Mutations in a minibinder designed against HypA

The starting design is a 91-residue minibinder that lies against both strands and helices of its target, the bacterial hydrogenase maturation nickel metallochaperone HypA. Every structure and binding effect described here is computed, and none has been measured.

Target sequence: MHEWSLLADLMRQLQRIAQEQQPGRITSVTLRLGALAHISPERLGAHFAQAARGTALEGLRLQIEILTDVCDPQAQAIVLDSVRVEW

Starting binder sequence: QTLRVRLRSGGTEYEATFDIDDPRAVDVRIRFAPPPSSPSRRRRYNADGDPREAEGEAVGSAHRRNLSAAEVLDLIRRAREAAARYLAARQ

Co-folded model of the target and the binder:
Amino acid sequence: MHEWSLLADLMRQLQRIAQEQQPGRITSVTLRLGALAHISPERLGAHFAQAARGTALEGLRLQIEILTDVCDPQAQAIVLDSVRVEW
Amino acid sequence: QTLRVRLRSGGTEYEATFDIDDPRAVDVRIRFAPPPSSPSRRRRYNADGDPREAEGEAVGSAHRRNLSAAEVLDLIRRAREAAARYLAARQ
């Protein structure tokens, strides 16, 4: 449940970004997964792939940086860390 | 060869990189600091469901909020412009 809400907002953002790059495309994304987020990196990756299917984001390389600092202000968040665009 | 470009926005410094031998791509980092010199821990997953893992220790340093789509678009545009200026100067 929680992962769907967080991911849906992120996917909407990435779709807008991708549309503005055409004919270029987003080829890689790195996310930071907070130490206290209630989703495993495996499940985050699977949900991302499912949500990307059939969109401009399909096939991009997803990387997940797993944060270990529980005191980080974003320990409960999923944060966009980097975007690679190719034209 | 990879070139790094510093981009300042809203009092925060961001980093973009591109390969001077393949200038049709830029990588925009949305966090403050470059990775530390120590190895980083990172897991890689393809969007098409073919997960891959890479070894390394990650040392998170950025206290970053998510940027808006507009903010990310601006950084991408500026990174592309910086790459173009660099390539033009090499002629």

Binder residues 24 to 30 run along the target's C-terminal strand, making backbone hydrogen bonds from target W87 back to D81. Another binder strand and the loop after it, at positions 43 to 47, pair with target L60, L62 and I64. The binder loop at 62 to 67 reaches target Q74 and I78 to L80, and the helix that follows rests on target R16, I17, E20, Q21 and W87. All mutations are in the binder, and each round is compared with the best design so far.

When V72N is introduced into the starting design, predicted binding declines. Position 72 lies in the binder helix and packs against target I17 with either side chain. The likely cost is a polar amide sitting against a hydrocarbon that cannot hydrogen bond with it. Nearby, binder I76 loses contact with target Q21.

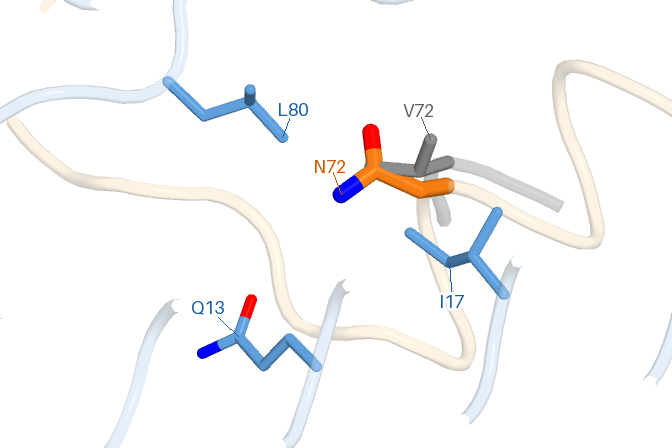
V72N beside target Q13, I17 and L80, with the old side chain gray, the new one orange and target residues blue. Only one of the repeated predictions is pictured each time, with dashes for its possible hydrogen bonds; the discussion ignores those that don't recur across predictions.

R44A/A47P/A70S gives about the same computed binding. Alanine at strand position 44 removes a repulsion with target R61 but gives up most of the packing on target Q63. Proline at loop position 47, which has no backbone NH, loses the hydrogen bond to target L60 and the packing on F48 and L60. In the helix, S70 gains a hydrogen bond to target R16. These changes may offset one another, and the starting design is kept.

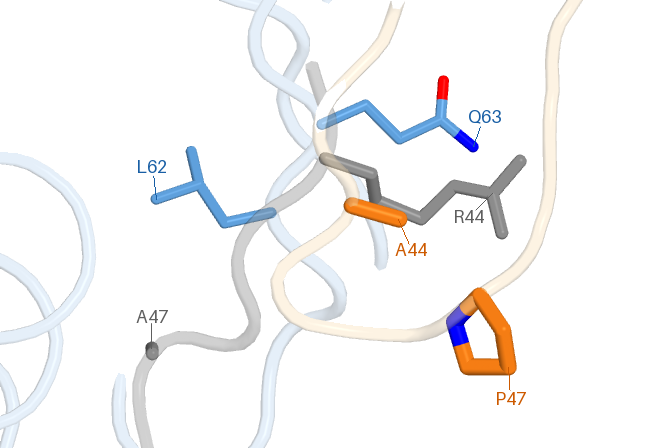
A47P and R44A near target L62 and Q63, with the old binder laid onto the new pose.

Round 3 tests R24I/A62L/A70Q, which is predicted to hurt binding. Binder I24 keeps the backbone bond to target W87 and adds packing on it, while Q70 hydrogen bonds to target R16. Leucine at loop position 62, however, loses the backbone bond that alanine made to target R32. That loss is a plausible cause, although the three mutations are not separated.

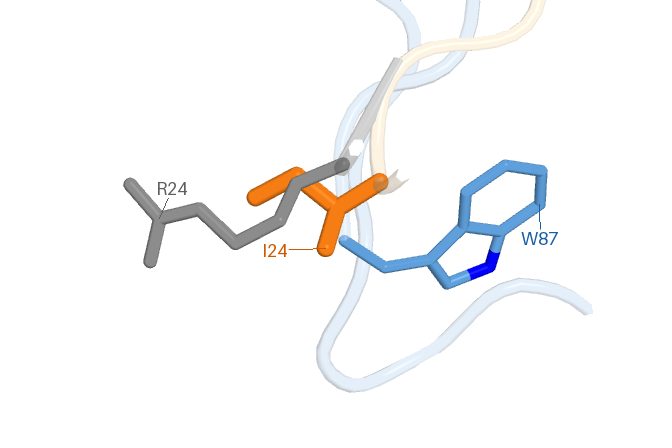
R24I next to target W87.

Y45L is of interest because it leaves modelled binding about where it was. The tyrosine on this binder strand packs on target P41, E42 and I64 and makes a backbone bond to L62. The smaller leucine only grazes the patch and loses that bond, suggesting that the aromatic ring contributes little overall.

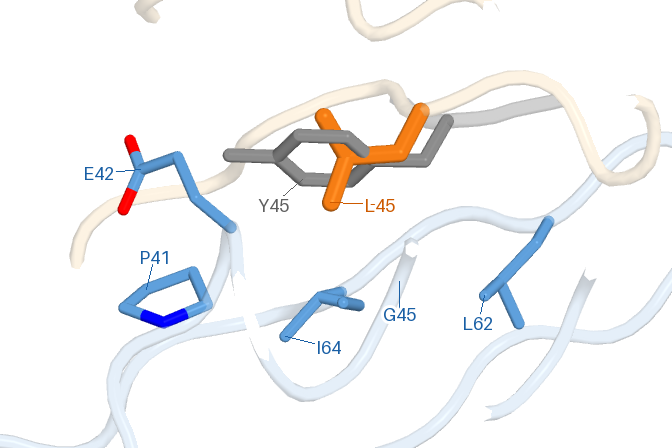
Y45L with target P41, E42, G45, L62 and I64.

With R44Q/E53R/R64T in the starting design, expected binding falls. Binder Q44 only skims target Q63 to E65. Loop residue R53 removes a like-charge pairing with target E42 but forms no lasting contact in its place. Binder T64 loses the backbone bond to target Q74, and neighboring H63 leaves target P73. Relieving repulsions is not enough here, perhaps because the loop's hold weakens at the same time.

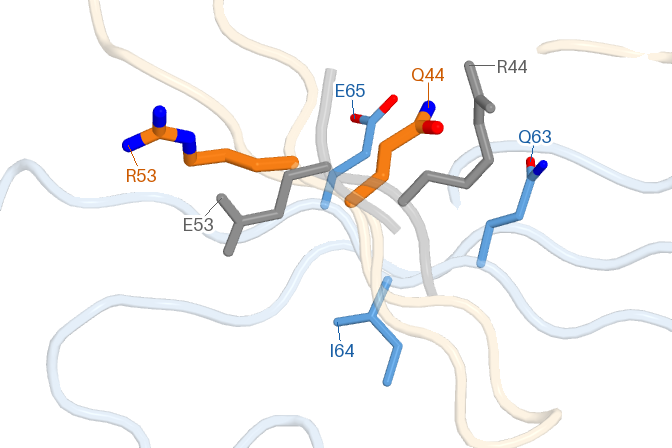
R44Q and E53R near target Q63, I64 and E65, with the old binder laid onto the new pose.

A25Y/A62D/R80W yields a much weaker predicted binder. Loop residue 25 switches its packing from target E86 to W87, which helix residue 80 still touches as tryptophan. Binder D62 loses the bond to target R32. Strand pairing also suffers, as binder V26 and V28 lose their backbone bonds to target V85 and V83. Two new bulky rings around target W87 may pry the strands apart, but no single mutation can be blamed.

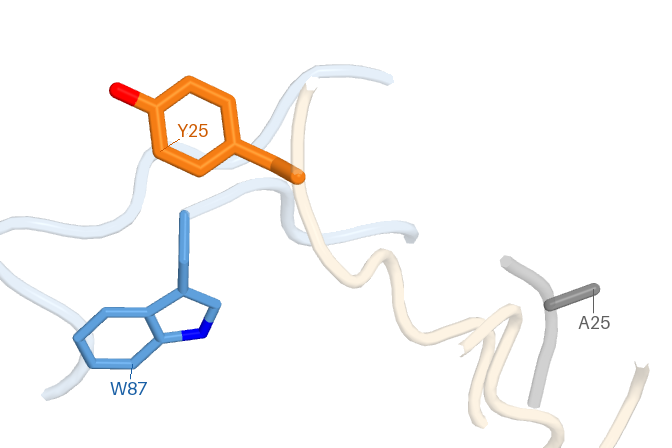
A25Y against target W87, with the old binder laid onto the new pose.

Round 7 turns to R80E, which sharply reduces predicted binding. The original arginine packs on target W87, whereas the glutamate variant cannot be placed on the target with confidence, so its contacts are unknown. A long, positively charged side chain suits the face of an indole ring, and a shorter, negative one may be unable to replace it.

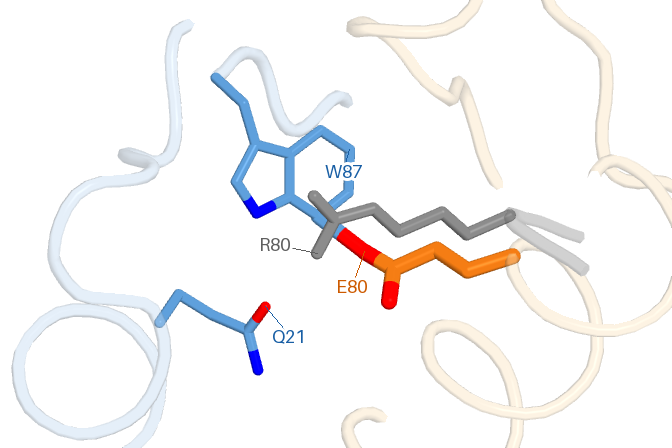
R80E with target Q21 and W87.

R43S/A47L/L67V is notable for scarcely moving computed binding, although the pose shifts. Binder S43 loses the backbone bond to target I64 and the packing on I66, and L47 leaves target F48 and L60. At loop position 67, valine trades a backbone bond to target Q13 for packing on Q13 and L80. Binder D27 gains a salt bridge with target R84, which may help compensate. The starting design remains the best so far.

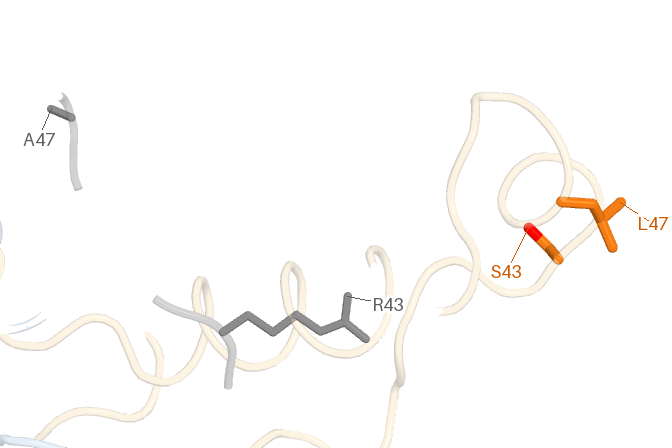
A47L and R43S, with the old binder laid onto the new pose and no target residue close enough to draw.

When A25K/D27R/V28N is introduced, predicted binding weakens. Binder K25 largely withdraws from target E86. On the strand, R27 packs on target E86 but places a positive charge near target R84, against which aspartate had packed. The pairing slides, so that N28 bonds to the backbone of target V85 instead of V83, and binder R24 and V26 lose their backbone bonds. Charge repulsion and asparagine's poor strand preference are both possible causes.

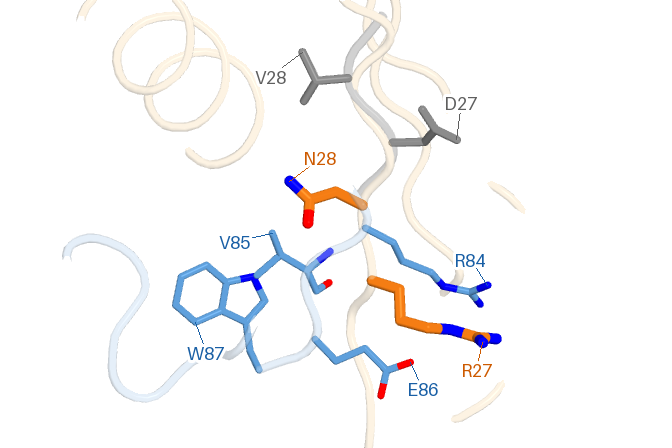
D27R and V28N along target R84, V85, E86 and W87, with the old binder laid onto the new pose.

Y45I/A58T/R64K produces no clear change in modelled binding. Binder I45 leaves the patch at target P41, E42 and I64, and loop position 58 has no stable target contact before or after. Binder K64 packs on target P73 while H63 takes over the bond to target Q74. That exchange may preserve the loop's attachment.

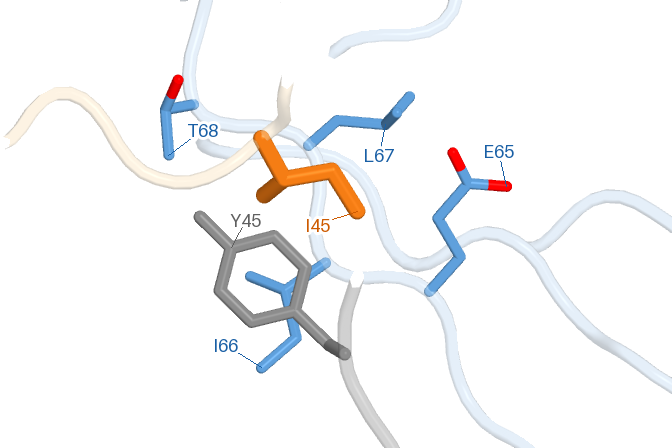
Y45I with target E65, I66, L67 and T68, with the old binder laid onto the new pose.

Round 11 examines V26I, which is predicted to help binding. Just ahead of the pairing strand, isoleucine keeps valine's backbone bond to target V85 and its packing on W87. It has the same branching that favors an extended backbone, and its extra carbon may cover the indole more fully. Binder R29 also gains a salt bridge with target D81. The V26I variant becomes the best design so far.

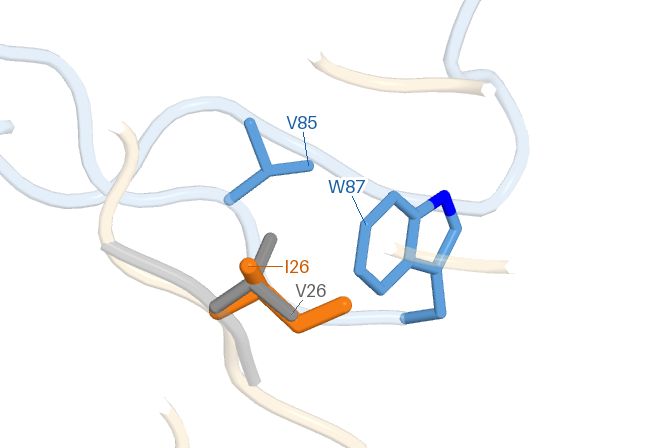
V26I beside target V85 and W87.

R6V/H63S/N66G is informative because it impairs predicted binding relative to the V26I design. Binder position 6 makes no lasting target contact either way, and S63 gives up only a faint touch on target Q74. The larger change is at binder 66, where asparagine hydrogen bonded to the backbone of target I78 and L80 and packed on V79. Glycine only brushes V79 and may loosen the loop, though its effect is not isolated.

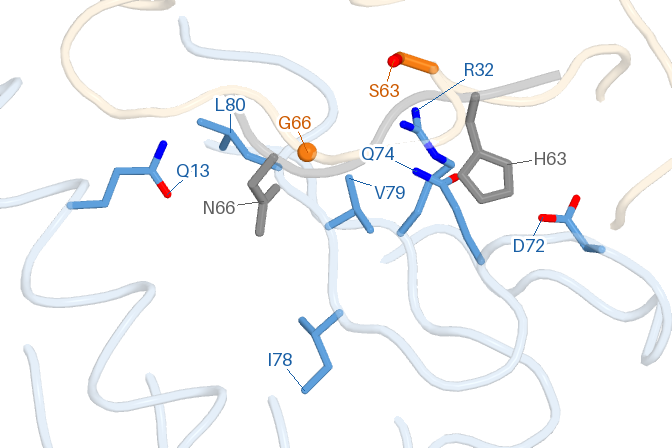
N66G and H63S among target Q13, R32, D72, Q74, I78, V79 and L80.

When R31H is added to the V26I design, computed binding holds steady. Arginine at this strand position has only marginal contact with target R32 and D81 in that design, so there is little to lose, and histidine packs on target S82. The pairing slides, with binder I26 bonding to target W87 and V28 to V85. The mutation is not carried forward.

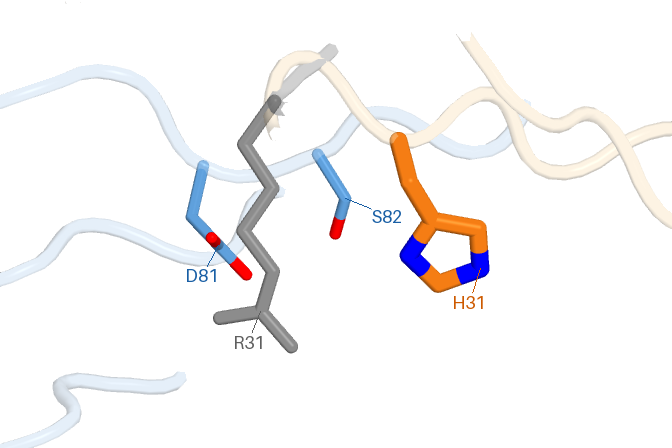
R31H near target D81 and S82, with the old binder laid onto the new pose.

L3H/G56E/L67V makes a better predicted binder. Binder positions 3 and 56 have no persistent target contact before or after, and V67 keeps leucine's backbone bond to target Q13. The strand again slides to pair binder I26 with target W87 and V28 with V85, but the same slide brought no gain with R31H. The contacts therefore do not explain the improvement. All three mutations join V26I in the best design so far.

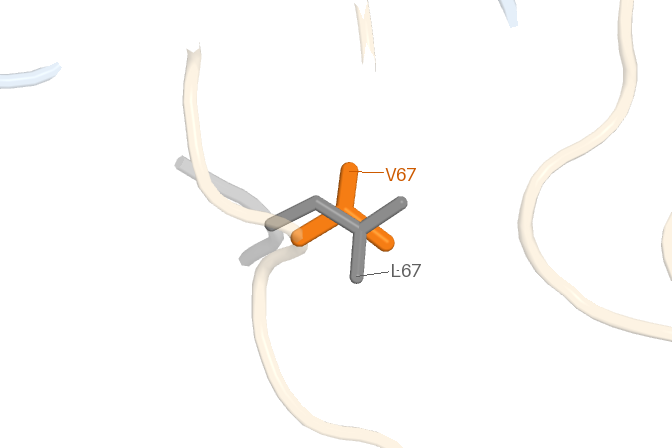
L67V, with no target residue close enough to draw.

Round 15 considers N66P, which makes little difference to expected binding. Proline loses the hydrogen bonds to target I78 and L80 and the packing on V79, the pose shifts, and binder R64 releases target Q74. The asparagine's contacts thus appear dispensable in this background. Proline might compensate by stiffening the loop, as glycine could not.

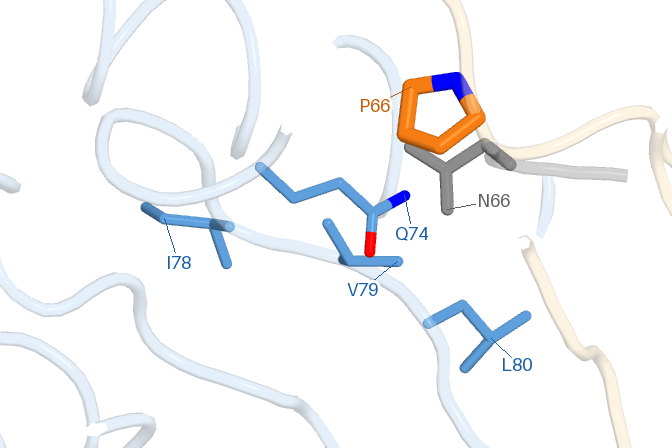
N66P with target Q74, I78, V79 and L80.

D19N/R29K/Y45W is of note because it too leaves modelled binding essentially unchanged. Binder strand residues 19 and 29 keep their respective faint touch and packing on target R84. The larger W45 packs on target E42, G45 and I64, leaves P41 and makes a backbone bond to L62. The site seems to accommodate a bigger ring without rewarding it.

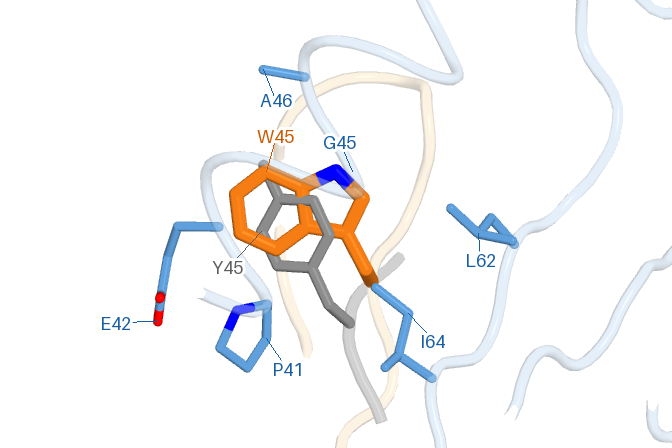
Y45W with target P41, E42, G45, A46, L62 and I64, with the old binder laid onto the new pose.

When R44M/Y45F/A69R is introduced, predicted binding stays about level. Binder M44 loses its packing on target Q63, and F45 leaves target P41, E42 and I64. In the helix, R69 retains alanine's packing on target Q13 and R16, adds a hydrogen bond to Q13 and reaches I17. It also brings a positive charge near target R16, which may offset those gains.

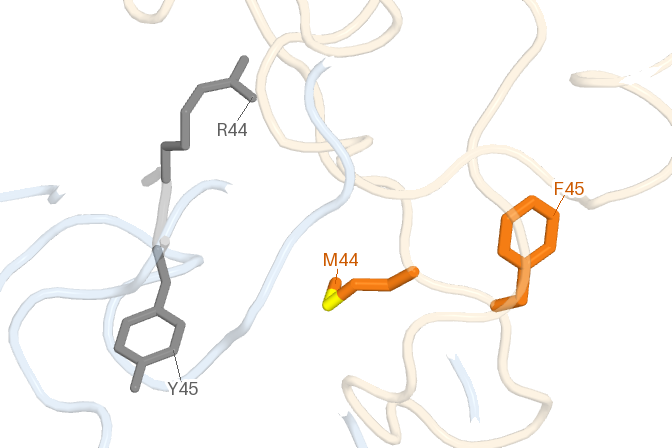
Y45F and R44M, with the old binder laid onto the new pose and no target residue close enough to draw.

The best design overall is L3H/V26I/G56E/L67V. It is predicted to bind better than the starting design, and its interface is modelled with confidence.

Final binder sequence: QTHRVRLRSGGTEYEATFDIDDPRAIDVRIRFAPPPSSPSRRRRYNADGDPREAEEEAVGSAHRRNVSAAEVLDLIRRAREAAARYLAARQ

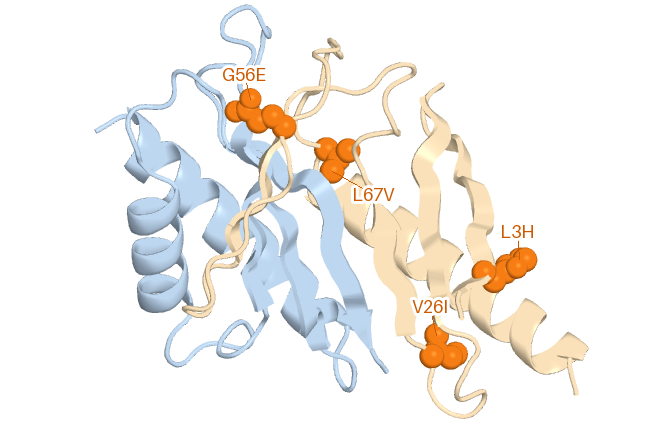
The final complex, with the target pale blue, the binder pale orange and side chains that differ from the start as orange spheres.

The predictions favor a binder that pairs with the target strand from D81 to W87 and surrounds target W87 with suitable side chains. In the final design, binder I26, V28, I30 and F32 supply the backbone bonds, while I26, V28, I76 and R80 pack on the tryptophan. Isoleucine is preferred to valine at binder 26, and arginine strongly preferred to glutamate at 80. Binder D27 and R31 form salt bridges with target R84 and D81, although histidine was tolerated at 31. Against target I17, a nonpolar residue at binder 72 is favored over asparagine, with L73 packing alongside.

Binder positions 43 to 47 tolerate varied side chains, and 66 accepts proline. On less direct evidence from combined mutations, the predictions disfavor extra bulky rings around target W87, a positive charge facing target R84, leucine or aspartate at binder 62, and glycine at binder 66.